Biochemist: The target is a type II toxin-antitoxin system RelE/ParE family toxin from Pasteurellaceae, possibly one domain of it: MRIFKTKAFNKFAQKNHILDSELLEAVVRAEQGLIDTDLGGAIIKQRIAREGQGRSGGFRSFIFYRINENSYFVAGISKNARNNISAQELAALKKLAKAYAALTPQQIELQIQNRLFIEVLPEGKHE

The starting binder is a nanobody, numbered sequentially along its chain: DVQLVESGGGLVQPGGSLRLSCAASESVFDEDPTAWYRQGPGEQRELVAVIFDPAFAFYADSVKGRFTISRDNAKNMVYLLMSNLRPEDTAVYYCNRFFLDPWGQGTQVTVSS

Predicted complex (target, then binder):
């Protein structure tokens, strides 16, 4: 499985000092069946745990989970943000997830080249 | 801090058109999902349209086919082109980056004969 941040989420992660290793851990939990909220339509809401913090998770993210063997961090939610997504907002995300499902591998590589998708890499790997 | 400012509202007759503008104090729209919401008198705020990155748009059923959201990254602007306006479109319109921004003052649209 390849894991990406959208450009928007990457800005959020950089602003909040969220590490790629912490994003990877959130997806590993989802792979183990530990999903905080399943919103349907390949969309999950998942807590991002900070390394070395026992109880302070801090952030949640909307993730397009397992779309054609890819997962995408698409929007961050701060600690003090509202936790509820409206039905209209969820419908918008579901329509976007369907559009992501229609992307070919070649179109995905174009998004990477244009820096619209940024790949999440294991800690200590530089590419 | 980023400041989002809505403009372009006004009084218009039914069937008329308006273009709303969302301006940011910094260059922030090129990738952030940006939405227009509206709130009528005594009503809850509702989503009208959202433009995602890449340039993918969603519209509420009540405005589909009449409203168009667009982004101009060179001008750092997001627009809402509203056509064939109806009295039920009367509301304060707000722009907001999805889950990122506080609400601004909005811009009043009044559709009245």
């Amino acid at each position: 499985m390849r894991i990406f941040k959208t450009k928007a989420f990457n800005k959020f992660a950089q602003k909040n000092h969220i590490l790629d290793s912490e994003l990877l851990e959130a997806v590993v939990r989802a792979e183990q069946g530990l999903i905080d909220t399943d919103l349907g339509g390949a969309i999950i809401k998942q807590r991002i745990a900070r390394e070395g913090q026992g109880r302070s998770g801090g952030f949640r993210s909307f993730i397009f989970y397992r779309i054609n063997e890819n997962s995408y961090f698409v929007a961050g939610i701060s600690k003090n943000a509202r936790n509820n997504i409206s039905a209209q907002e969820l419908a918008a995300l579901k329509k976007l997830a369907k559009a992501y499902a229609a992307l070919t591998p070649q179109q995905i590589e174009l998004q990477i080249q244009n820096r619209l998708f940024i790949e999440v890499l294991p800690e200590g790997k530089h590419e | 801090d980023v400041q989002l400012v809505e403009s372009g509202g006004g009084l218009v007759q039914p069937g008329g058109s308006l273009r709303l503008s969302c301006a940011a104090s910094e260059s922030v729209f090129d990738e952030d999902p940006t939405a227009w919401y509206r709130q009528g008198p005594g009503e809850q705020r509702e989503l009208v349209a959202v433009i995602f990155d890449p340039a993918f748009a969603f519209y509420a059923d009540s405005v589909k086919g009449r409203f168009t959201i667009s982004r101009d990254n060179a001008k750092n602007m997001v627009y809402l082109l509203m056509s064939n306006l109806r009295p039920e479109d009367t509301a304060v319109y707000y722009c907001n980056r999805f889950f990122l921004d506080p609400w601004g003052q909005g811009t009043q649209v009044t559709v009245s004969s």

How does it sit?

Structural biologist: Every structure and binding effect here is computed, not measured. The binder's F52, F56 and F58 in CDR2 lie along a target helix, covering A91 to A99. Framework residues Y37 and L47 meet that helix at Q88 and E89. In CDR3, F98 touches the target's E89 and L93, and F99 reaches F62, R82 and I85. In CDR1, D30 and E31 form salt bridges with the target's K7 and K11, respectively.

Biochemist: Take P33N with L100G. The binder's P33 grazes the target's A8, and L100 grazes F12 and G76.

Structural biologist: Predicted binding is stronger, so this becomes the working design. N33 still grazes A8, and G100 has no steady contact. The binder's D53 gains contact with L116, and F99 with A75. Greater flexibility may let the loops settle, but neither substitution can be credited alone.

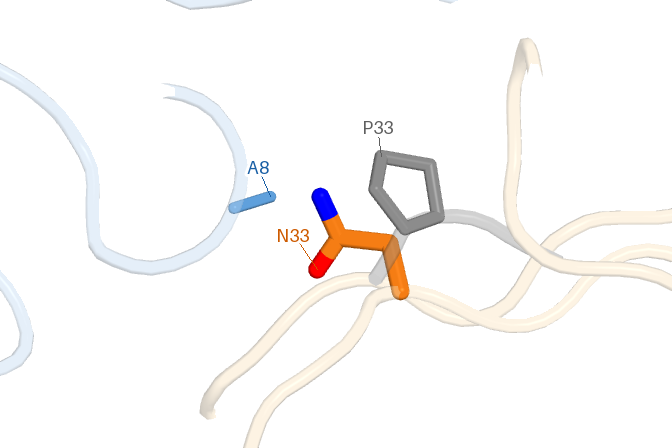
P33N near the target's A8, with the old side chain gray, the new one orange and the target blue. These views use one predicted model apiece and draw its polar contacts as dashes; the description keeps to bonds found in a majority of the models.

Biochemist: What about F58V? That ring rests on the target's A91, A92 and K95.

Structural biologist: It is predicted to be neutral, and F58 stays. Valine gives up A91 but keeps A92 and K95, so a smaller side chain apparently covers enough of the helix.

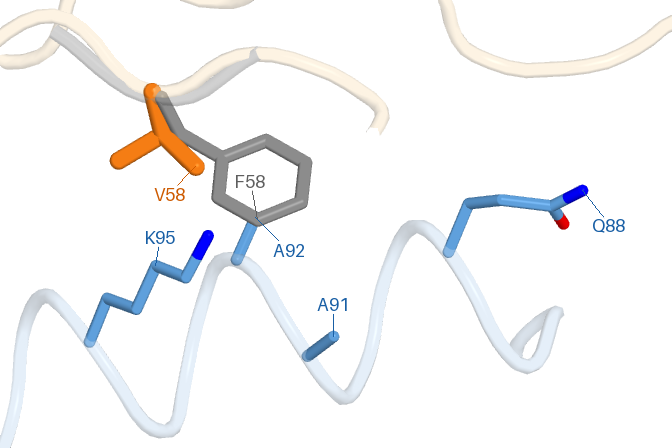
F58V with the target's Q88, A91, A92 and K95.

Biochemist: And D30F, F56Y and D101E? D30 has a backbone hydrogen bond to the target's K7, F56 lies against K95, L96 and A99, and D101 brushes A81.

Structural biologist: Predicted binding hardly moves, and none is kept. F30 has no steady contact, Y56 only skims K95 and L96, and E101 still brushes A81. A new salt bridge from the binder's E31 to K7 may offset the losses.

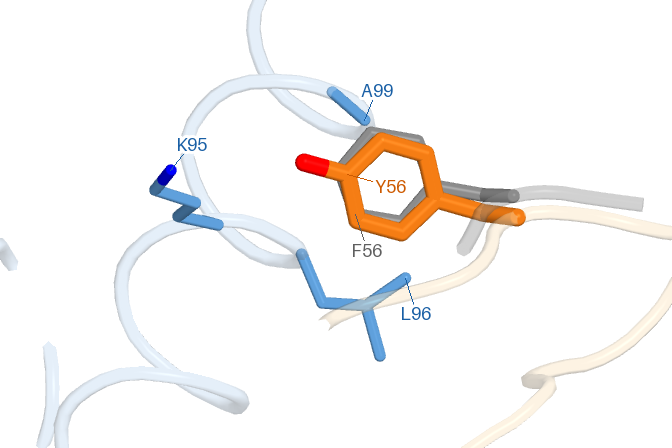
F56Y with the target's K95, L96 and A99.

Biochemist: Next, D53P with F99A. D53 touches the target's L116, while F99 contacts F62, A75, I77, R82, I85, E89 and L93.

Structural biologist: The pair is predicted to be neutral and is set aside. P53 keeps L116, but A99 only grazes R82, I85 and E89. The contacts don't explain why losing so much packing costs so little.

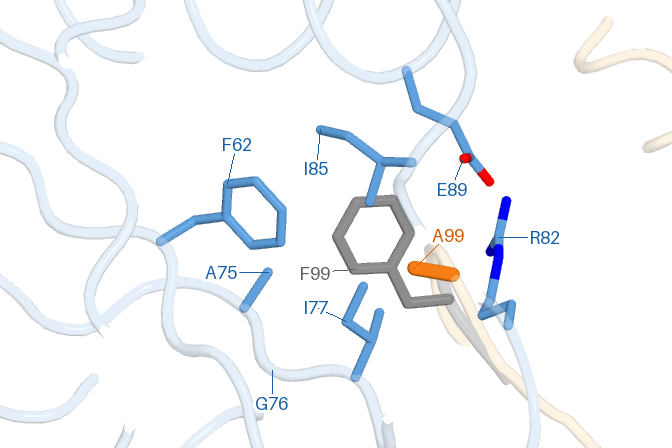
F99A with the target's F62, A75, I77, R82, I85 and E89.

Biochemist: Suppose F58V comes with E31D. E31 rests on the target's K7 and forms a salt bridge with K11, and F58 covers A91, A92 and K95.

Structural biologist: This is expected to be a comparable binder, so the working design stands. The shorter D31 touches both lysines without the salt bridge, and V58 again loses A91. The binder's K64 is no longer close to the like-charged K95, which could compensate.

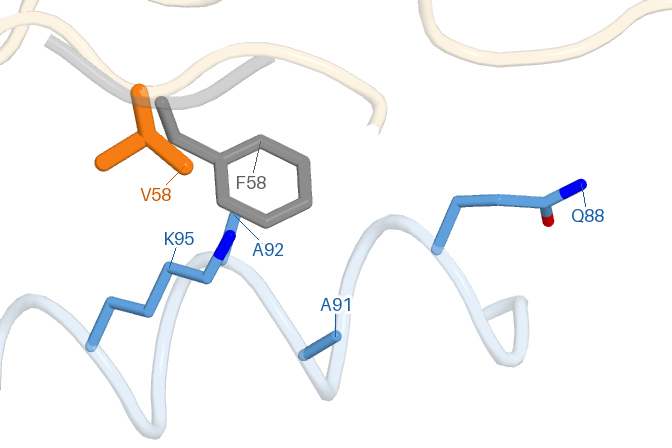
F58V with the target's Q88, A91, A92 and K95.

Biochemist: How about D53I and P54A? D53 sits against the target's L116, and P54 skims Q111 and L116.

Structural biologist: No real change is predicted, and neither is retained. I53 barely reaches L116 and A54 has no steady partner, though the backbone of the binder's A57 gains a hydrogen bond to K95. These modest shifts may cancel.

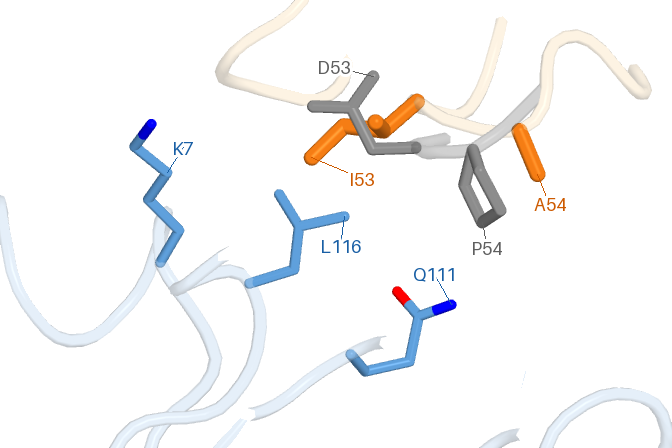
D53I and P54A with the target's K7, Q111 and L116.

Biochemist: And P54T alone, replacing that same light contact with Q111 and L116?

Structural biologist: It is predicted to stabilize the complex and joins the working design. T54 itself only brushes the target's Y100. Its neighbor D53, however, leaves L116 and hydrogen-bonds to the backbone of the target's K7 and A8. Removing proline may free the loop to place that aspartate, although the alanine variant, which also lacked D53, cannot confirm this.

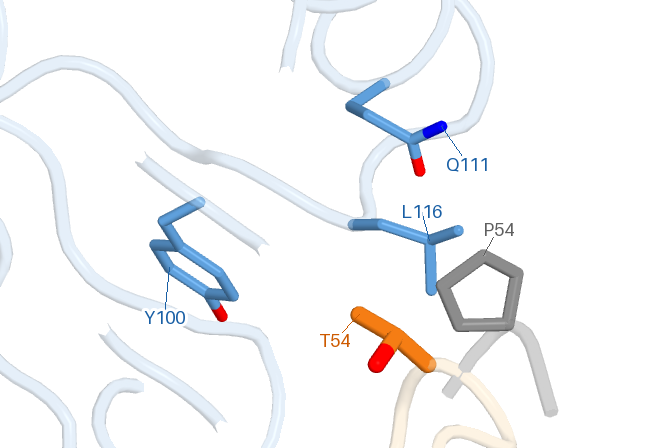
P54T with the target's Y100, Q111 and L116.

Biochemist: What does A57I do? A57 has no steady target contact.

Structural biologist: Its predicted effect is neutral, and alanine stays. Isoleucine finds no partner either, so the extra hydrophobic surface probably goes unused.

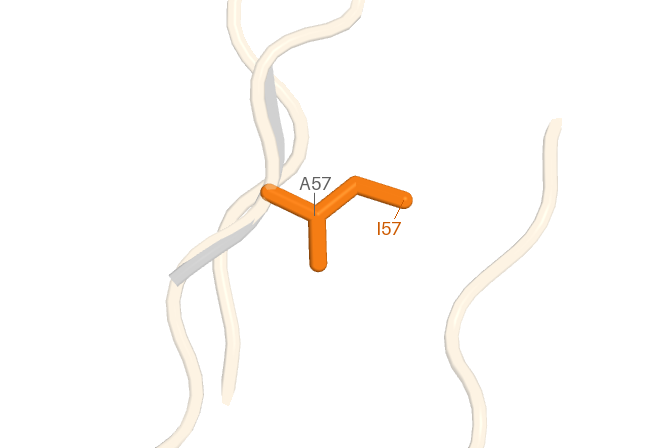
A57I, with no target residue near enough to draw.

Biochemist: Now F52M, D53R and F56Y. F52 lies on the target's A92 and L96, D53 bonds to the K7 and A8 backbone, and F56 covers K95, L96 and A99.

Structural biologist: Together they are predicted to be deleterious and are dropped. M52 keeps only L96, and Y56 merely grazes K95. R53 trades the backbone bonds for a hydrogen bond to Q111 and contact with L116. Thinner helix coverage and the lost bonds could both contribute.

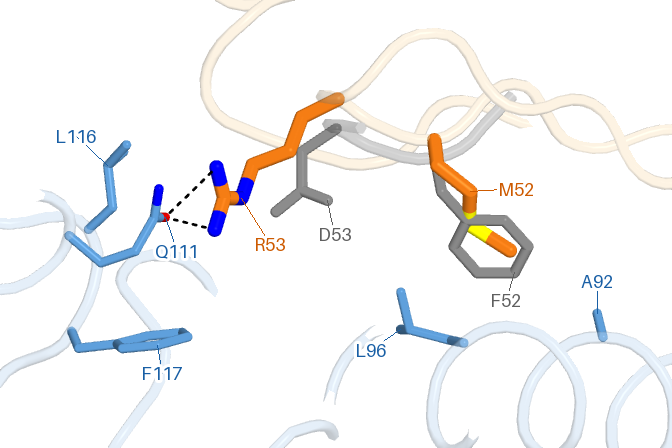
D53R and F52M with the target's A92, L96, Q111, L116 and F117, the old binder laid onto the new pose.

Biochemist: Consider N33W with F58Q. N33 lightly touches the target's A8 and V74, and F58 rests on A91, A92 and K95.

Structural biologist: Predicted binding is weaker, so both are discarded. W33 reaches V74, A75, L93 and L96, while Q58 keeps A92 and hydrogen-bonds to K95. But the binder's D53 loses its backbone bonds, and F99 loses I77. The bulky tryptophan may displace neighboring loops, though its effect isn't isolated.

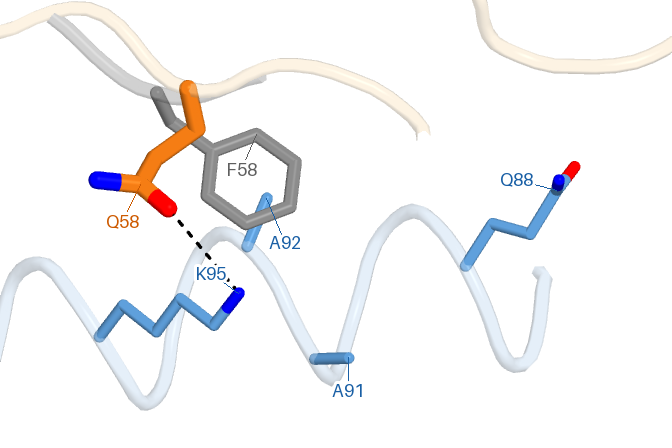
F58Q with the target's Q88, A91, A92 and K95.

Biochemist: What of V28F, E31S and F52L? V28 brushes the target's K11, E31 lies against K7, and F52 against A92 and L96.

Structural biologist: This is expected to be a much weaker binder, and the working design is unchanged. F28 still brushes K11, and S31 keeps K7 while hydrogen-bonding to K11. L52 loses A92, the binder's F56 loses L96, and F99 loses A75 and I77. That suggests hydrophobic packing loosens across the interface.

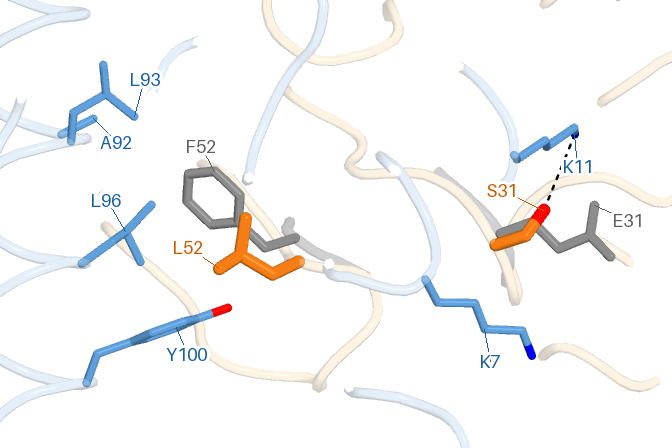
E31S and F52L with the target's K7, K11, A92, L93, L96 and Y100.

Biochemist: Then V28T, at that same glancing contact with K11?

Structural biologist: Predicted binding is essentially unchanged, and valine remains. The similarly shaped threonine grazes K11 too, as fits a peripheral position.

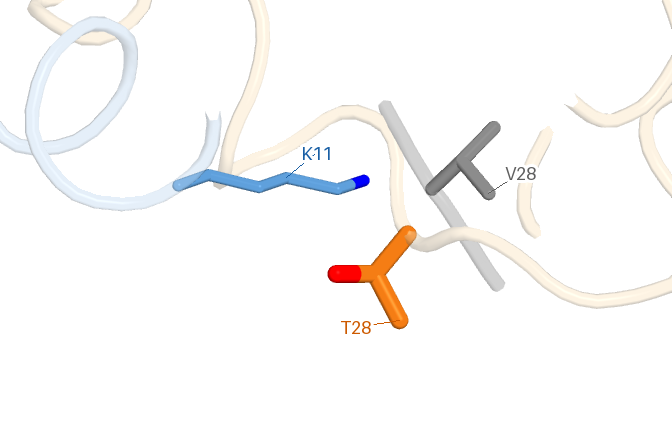
V28T with the target's K11.

Biochemist: And F58H, where phenylalanine covers the target's A91, A92 and K95?

Structural biologist: It is predicted to be neutral and isn't adopted. Histidine keeps only A92, while the binder's F52 gains L93. As with valine, full coverage here seems dispensable.

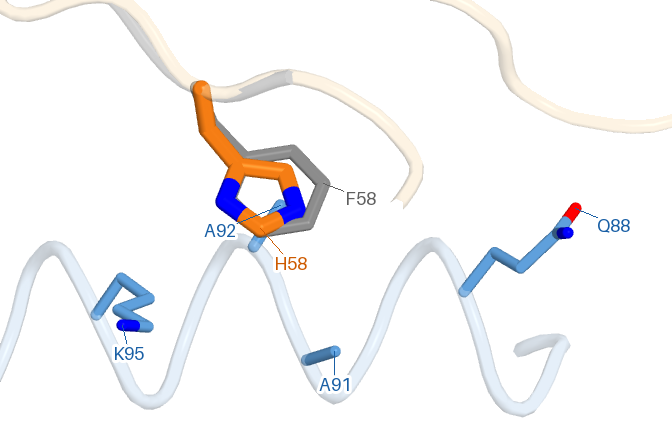
F58H with the target's Q88, A91, A92 and K95.

Biochemist: Take D32E with F99N. D32 skims the target's A8 and K11, and F99 spans the patch from F62 and I77 to I85, E89 and L93.

Structural biologist: The variant is expected to bind about as well, and neither substitution is carried forward. E32 skims the same residues. N99 keeps F62 and hydrogen-bonds to E89 through both side chain and backbone, so polar bonds may replace the lost packing.

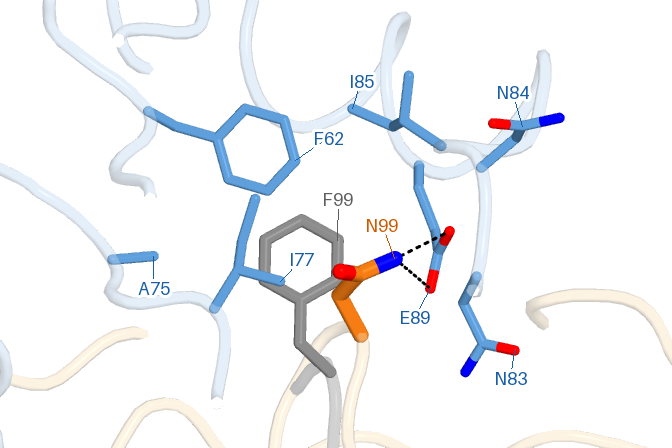
F99N with the target's F62, A75, I77, N83, N84, I85 and E89.

Biochemist: What happens with V50F and F52L? V50 grazes the target's A92, and F52 rests on A92 and L96.

Structural biologist: They are predicted to destabilize the complex greatly and are left behind. F50 only brushes L96, L52 shifts to L96 and Y100, and D53 loses its backbone bonds. Both variants with L52 lose its A92 contact and fare badly in the predictions, which casts suspicion on leucine, though it never appears alone.

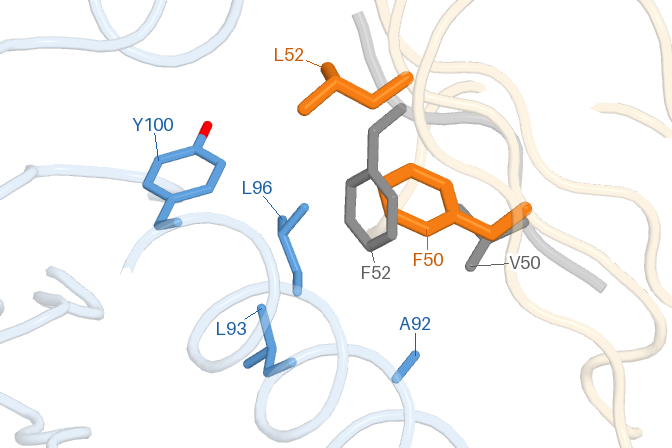
F52L and V50F with the target's A92, L93, L96 and Y100.

Biochemist: How about F52D, T54I and D101E? F52 covers the target's A92 and L96, T54 brushes Y100, and D101 brushes A81 and R82.

Structural biologist: The combination is predicted to be neutral and isn't kept. D52 barely reaches L96, D53 loses its backbone bonds, and E101 skims K15 and A81. However, I54 nestles against A99, Y100, L103 and F117, and the binder's D30 and D32 gain hydrogen bonds to K11 and A8, respectively. These gains may compensate, so F52 isn't indispensable in every setting.

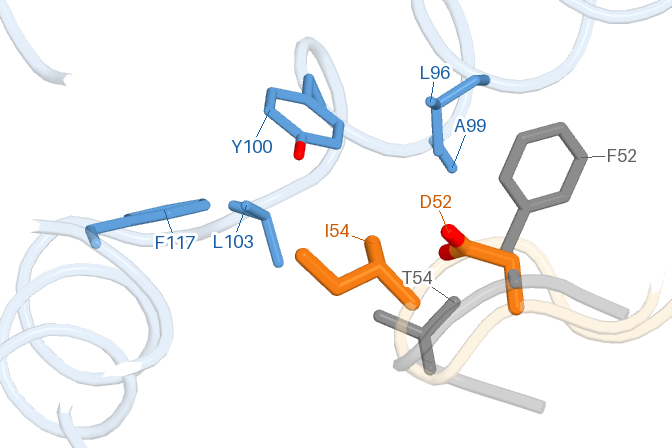
T54I and F52D with the target's L96, A99, Y100, L103 and F117, the old binder laid onto the new pose.

Biochemist: And T54N, A55D and F99L? T54 grazes the target's Y100, A55 has no steady contact, and F99 touches F62, A75, I77, R82, I85, E89 and L93.

Structural biologist: The set is predicted to be beneficial and becomes the working design. N54 lightly touches L96, Y100 and L116, and D55 has no steady partner. L99 keeps F62, I77, I85 and E89. The binder's F98 regains A92, and D30 regains its backbone bond to K7. Leucine may fit this largely hydrophobic patch more comfortably, but the three effects can't be separated.

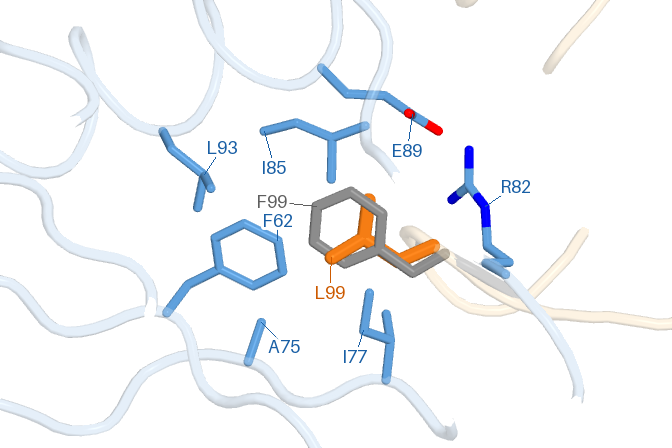
F99L with the target's F62, A75, I77, R82, I85, E89 and L93.

Biochemist: Which design is best overall?

Structural biologist: That one, carrying P33N, P54N, A55D, F99L and L100G relative to the start. Its predicted binding is far stronger, and its interface is modelled with confidence: DVQLVESGGGLVQPGGSLRLSCAASESVFDEDNTAWYRQGPGEQRELVAVIFDNDFAFYADSVKGRFTISRDNAKNMVYLLMSNLRPEDTAVYYCNRFLGDPWGQGTQVTVSS

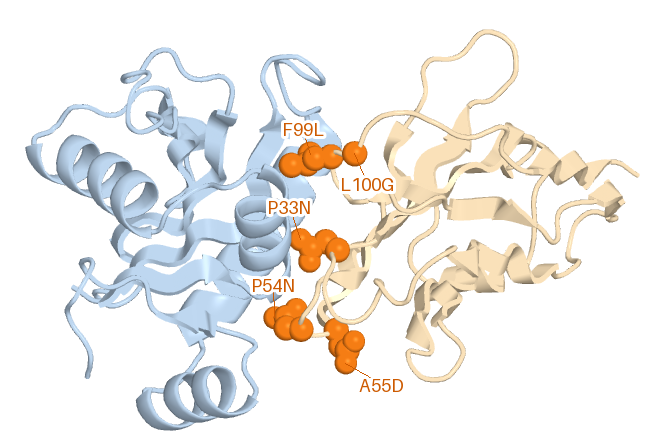
The final complex, with the target pale blue, the binder pale orange and side chains that differ from the start as orange spheres.

Biochemist: So what does this target want from a binder?

Structural biologist: The predictions favor hydrophobic cover along its helix from Q88 to A99. The binder supplies F52 on A92 and L96, F56 on K95, L96 and A99, and F98 on E89, A92 and L93, with Y37 hydrogen-bonding to E89 and L47 alongside. Position 58 tolerates valine or histidine. Position 99 needs no aromatic ring, and the best design has leucine there.

They also favor aspartate at 53, bonding to the target's K7 and A8 backbone, beside a small polar residue at 54 instead of proline. Acidic CDR1 residues sit near K7, though their salt bridges seem dispensable.

The main thing to avoid is replacing F52 without compensating contacts, especially with leucine. Bulky aromatics at 33 or 50 and arginine at 53 are also suspect, although each appears only in combination.